# Mutating a minibinder against a MaoC family dehydratase

The starting design is a 67-residue minibinder that lays a strand along a strand of its target, a bacterial MaoC family dehydratase, and rests a helix against the neighboring helices. All structures and binding effects here are computed, and none has been tested by experiment.

Target: MKESFNFLRRQAEDTYIECYGVDFEDFEVGQVFEHRPGRTFEEGDCHKHALQSLDLTPHLVDRNYARAVRGEKMQVAETYLLSMMAMTTKTFGKVVANLSLTDVVLQPVYAEDTILLESEILGKRESASRPDQGILHVRTRAHNQHGDEVCRFERKFLVYRKGHGPYRAAGY

Starting design: GLRFSLDPVDEATYEIFEAEVQAPEGKDPYGLALGLRYFFERFFPQYDVDVRVEPKALIKVRLRLKQ

Binder L2, F4 and L6 form backbone hydrogen bonds with target L106, V104 and L101. From the binder's helix, F39 meets target L82, M85 and L101, while the binder's K27 reaches from a loop to target D55 and E78. Each round makes one mutation in the template, the best design so far.

## L34S

Q: What happens when L34S puts a small polar residue in the binder's helix?

A: It gives a predicted gain and joins the template. Leucine lies against target S53 and L54. Serine still touches L54 and hydrogen-bonds to the S53 backbone, while binder Y38 gains contact with target S53 and a hydrogen bond to Q52. This patch seems to suit polar partners.

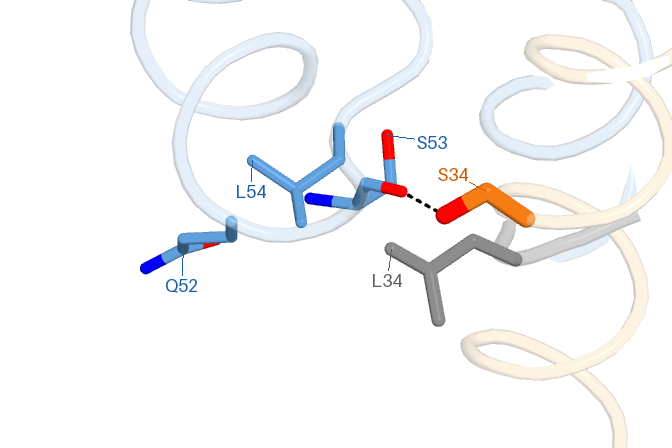
L34S beside target Q52, S53 and L54, with the old side chain gray, the new one orange and target residues blue. Throughout, dashed lines are the polar contacts of just the one model drawn; the description keeps to bonds found in a majority of the models.

## L32K

Q: How does L32K, a positive charge in the same helix, fare?

A: It is predicted to destabilize the complex, so L32 stays. Leucine only grazes target D55 and T79, whereas lysine forms salt bridges with D55 and E78. Binder F43, however, loses contact with target A86. The new charge pairs may not repay the loss of leucine's fit within the binder.

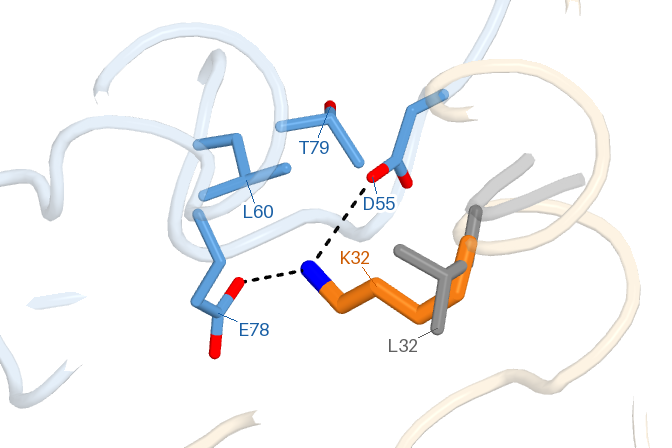
L32K with target D55, L60, E78 and T79.

## G1E

Q: What does G1E do at the binder's N-terminus?

A: Predicted binding is about the same, and glycine remains. Glycine hardly reaches target L106 and Q107, while glutamate lies against V105 and Q107 and hydrogen-bonds to the latter. At a chain end, flexibility and competing water may make such contacts worth little.

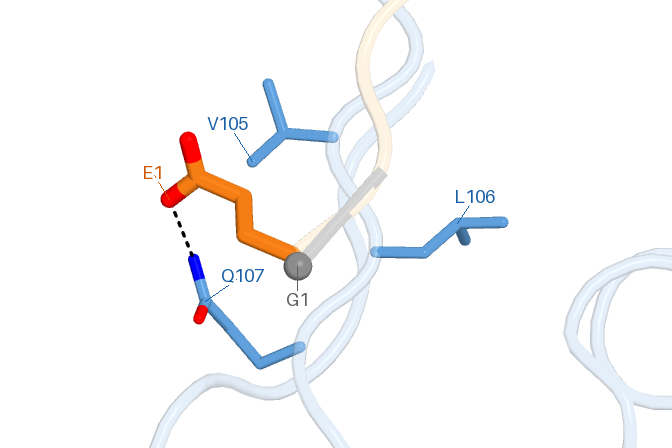
G1E with target V105, L106 and Q107.

## L6F

Q: What follows from L6F, in the binder's second strand?

A: The result is a predicted loss, and the template keeps leucine. Both residues touch target L101 and pair with its backbone, so the contacts do not explain the difference. A rigid ring may fit the space less comfortably.

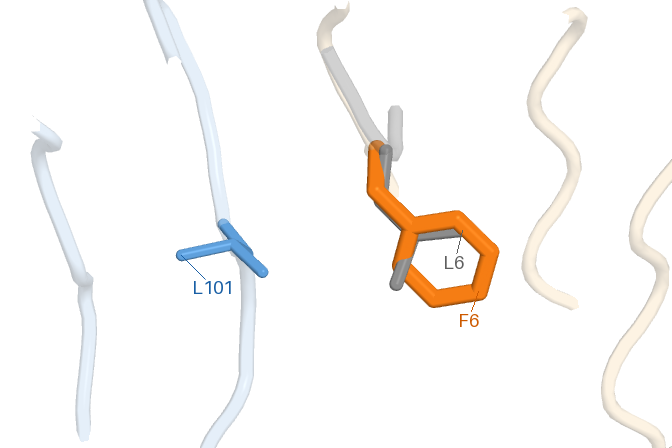
L6F beside target L101.

## F4L

Q: And F4L, which removes a ring from the binder's first strand?

A: This is also a predicted loss, so F4 stays. Phenylalanine spans target L82, L101 and V104. Leucine preserves the strand contacts and the backbone bond to V104 but no longer reaches L82. The ring probably helps by linking the target's strand and helix in one hydrophobic cluster.

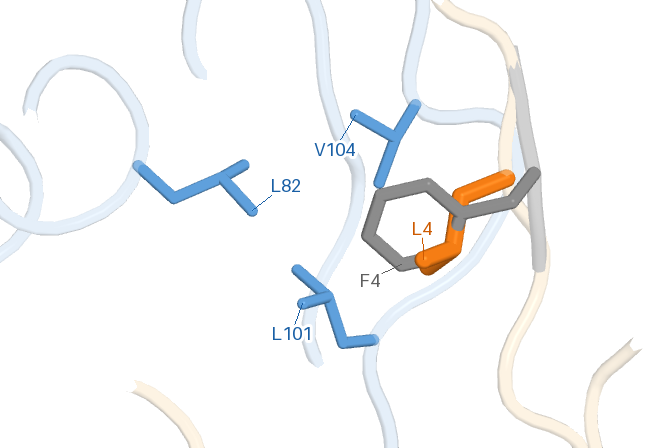
F4L with target L82, L101 and V104.

## L2F

Q: How does the same strand respond to L2F?

A: The prediction hardly moves, and leucine is retained. Either side chain rests on target E78 and L106, with the backbone bond to L106 intact. The larger residue finds no new partner.

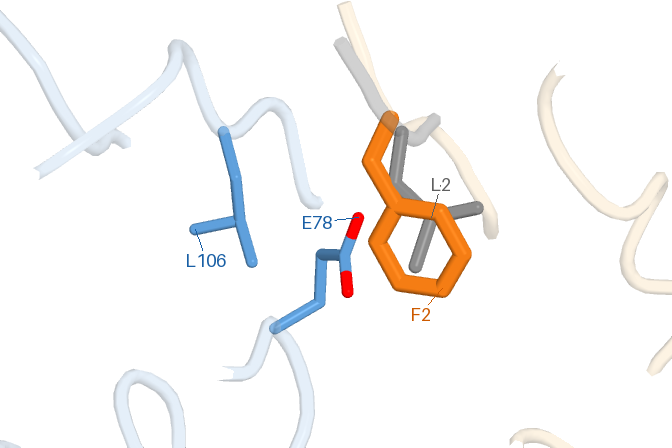
L2F with target E78 and L106.

## L32V

Q: What comes of shortening a binder helix residue with L32V?

A: Valine is predicted to destabilize the complex and is dropped. Like leucine, it only skims target D55 and T79, but binder S34 loses its contact with target L54. Valine's branching near the backbone suits helices poorly. Since lysine also loses here, leucine may support the binder's own structure.

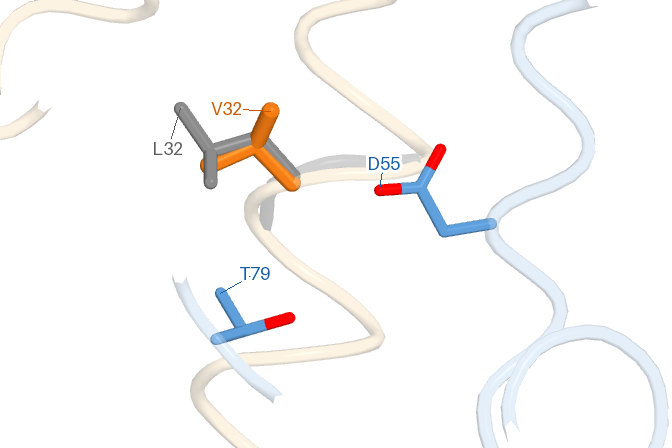
L32V with target D55 and T79.

## K27Y

Q: What is the effect of K27Y in the binder loop before the helix?

A: It is predicted to stabilize the complex, and Y27 is carried forward. In the template, lysine touches target H59 and forms a salt bridge with E78. Tyrosine lies against target T57, H59 and E78 and hydrogen-bonds to Q75 and E78. A broad ring with a polar tip apparently outweighs both the salt bridge and a lost contact between binder F43 and target A86.

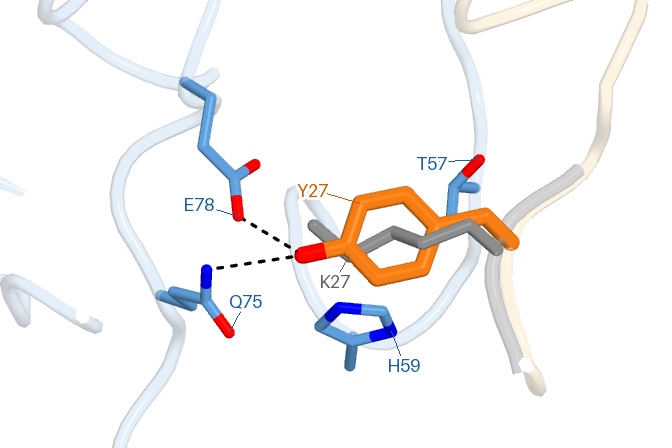
K27Y with target T57, H59, Q75 and E78.

## Y38W

Q: How does Y38W, a larger ring on the binder's helix, compare?

A: It comes out about level in predicted binding, so tyrosine stays. Both rings touch target H49, Q52 and S53 and hydrogen-bond to Q52. Tryptophan also reaches target Y80, without evident benefit.

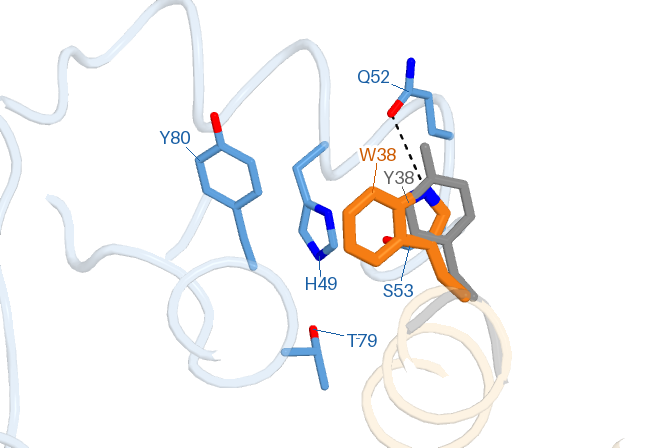
Y38W with target H49, Q52, S53, T79 and Y80.

## Y14F

Q: What happens when Y14F removes a hydroxyl from a binder loop?

A: Little change is predicted, and Y14 remains. Either ring rests on target L99, suggesting that the hydroxyl is dispensable. Elsewhere, binder Q46 gains a hydrogen bond to the target N98 backbone, while binder Y27 loses contact with target T57.

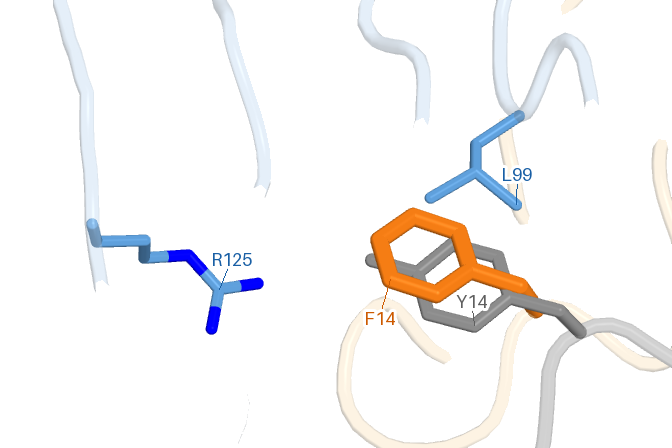
Y14F with target L99 and R125.

## R3K

Q: What does R3K do in the binder's first strand?

A: The swap is predicted to be neutral and is not adopted. Both residues touch target V105. Lysine avoids arginine's close approach to the like-charged target R152, though binder Y27 slips off target T57. The repulsion may be mild, or its relief offset.

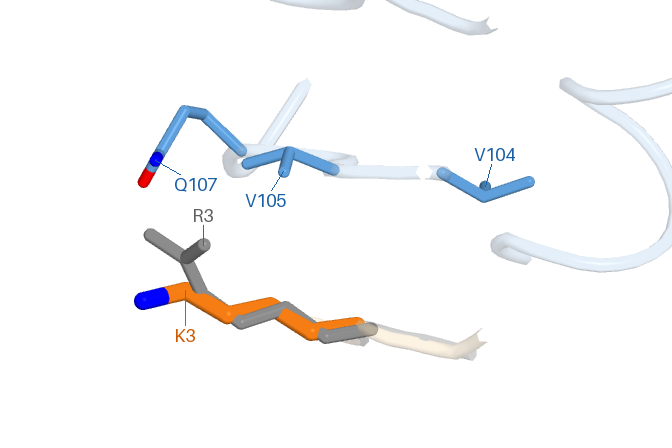
R3K with target V104, V105 and Q107.

## F17L

Q: How does F17L, in the binder's third strand, turn out?

A: This round brings a predicted gain, and L17 enters the template. Leucine touches target L99 just as phenylalanine does, and binder Q46 now meets target A97. The smaller side chain may let this edge settle better, although the contacts offer only that indirect clue.

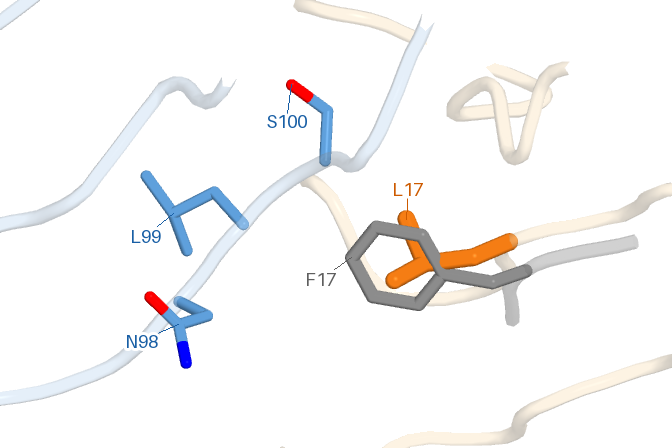
F17L with target N98, L99 and S100.

## F43Y

Q: What results when F43Y adds a hydroxyl to the binder's helix?

A: Modeled stability is essentially unchanged, so F43 stays. Both rings lie on target S83 and M85, and the backbone hydrogen bond to target N98 persists. The hydroxyl gains no bonding partner on the target.

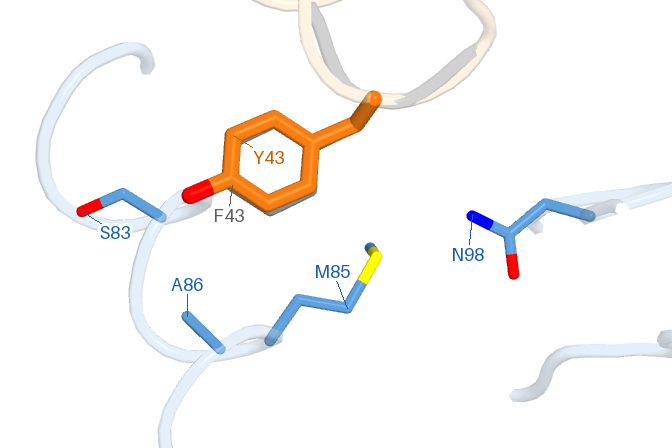
F43Y with target S83, M85, A86 and N98.

## L2S

Q: What about L2S, a small polar residue in the binder's first strand?

A: A predicted loss follows, and leucine is kept. Serine hydrogen-bonds to target E78 and preserves the backbone pairing with L106, but gives up leucine's packing against both. Binder Y27 also loses its hydrogen bond to target E78 and its contact with T57. Given that phenylalanine is tolerated, hydrophobic bulk seems to matter here.

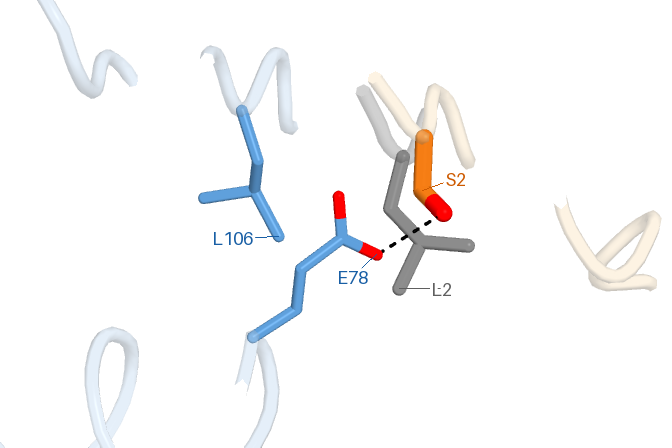
L2S with target E78 and L106.

## G31Q

Q: Where does adding a side chain to the binder's helix with G31Q lead?

A: There is no clear predicted gain or loss, and glycine stays. Glycine scarcely meets target L54 and D55, while glutamine rests on D55 and hydrogen-bonds to the L56 backbone. Binder Y27 gains a hydrogen bond to target H59, but target T57 loses its contact with Y27 and its bond to the binder's D28 backbone. These changes may cancel.

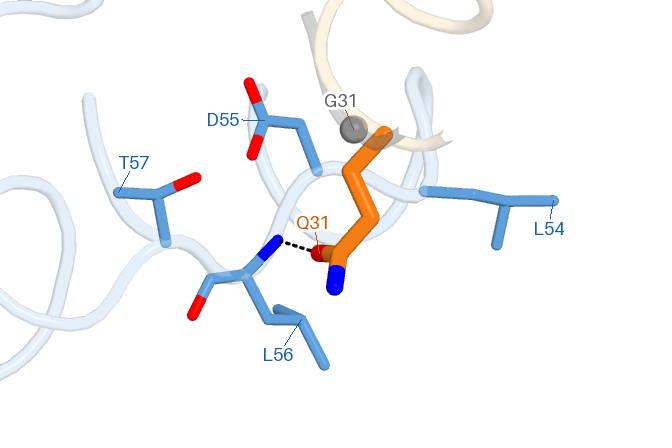
G31Q with target L54, D55, L56 and T57.

## L6W

Q: How does the binder's second strand respond to L6W?

A: The predicted loss is large, and L6 remains. Tryptophan keeps leucine's contact and backbone bond with target L101. Binder E11 even gains a salt bridge to target K156, and binder F40 meets target L101, so the contacts do not account for the loss. Together with L6F, it suggests that bigger rings increasingly strain the fit.

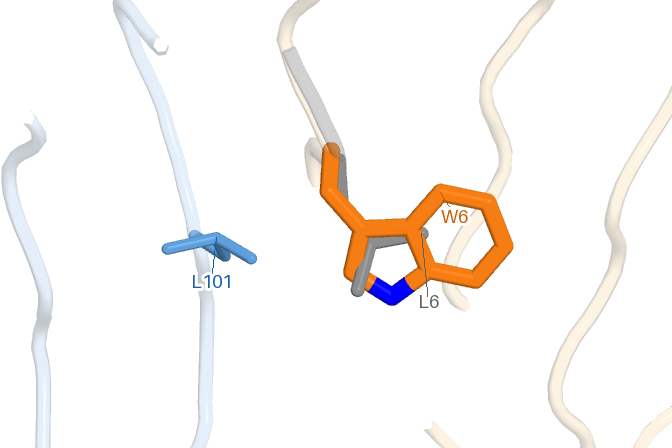
L6W beside target L101.

## The resulting design

The best design is F17L/K27Y/L34S, a large predicted gain over the start, with a confidently modeled interface.

Final design: GLRFSLDPVDEATYEILEAEVQAPEGYDPYGLASGLRYFFERFFPQYDVDVRVEPKALIKVRLRLKQ

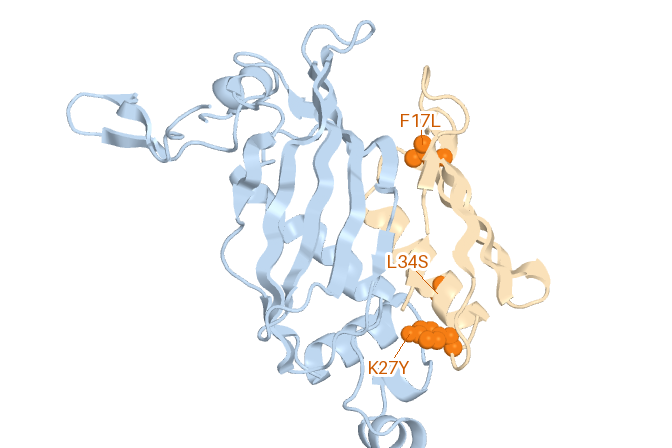
The final complex, with the target pale blue, the binder pale orange and the F17L/K27Y/L34S side chains as orange spheres.

## What this target wants

The predictions favor a binder that pairs its backbone with target L101, V104 and L106 and covers them with well-sized hydrophobic side chains: leucine or phenylalanine at binder position 2, phenylalanine at 4 to reach target L82, and leucine at 6. Binder F39 and F43 extend this packing around target M85, and leucine is preferred to phenylalanine at binder position 17, beside target L99.

On the polar side, they favor tyrosine at binder position 27 for target Q75 and E78, serine at 34 for the target S53 backbone, and a hydrogen-bonding aromatic at 38 for target Q52.

They disfavor phenylalanine or tryptophan at binder position 6, leucine at 4, serine at 2, and lysine or valine at 32. Added salt bridges and hydrogen bonds do not by themselves bring a predicted gain, especially when existing packing is lost.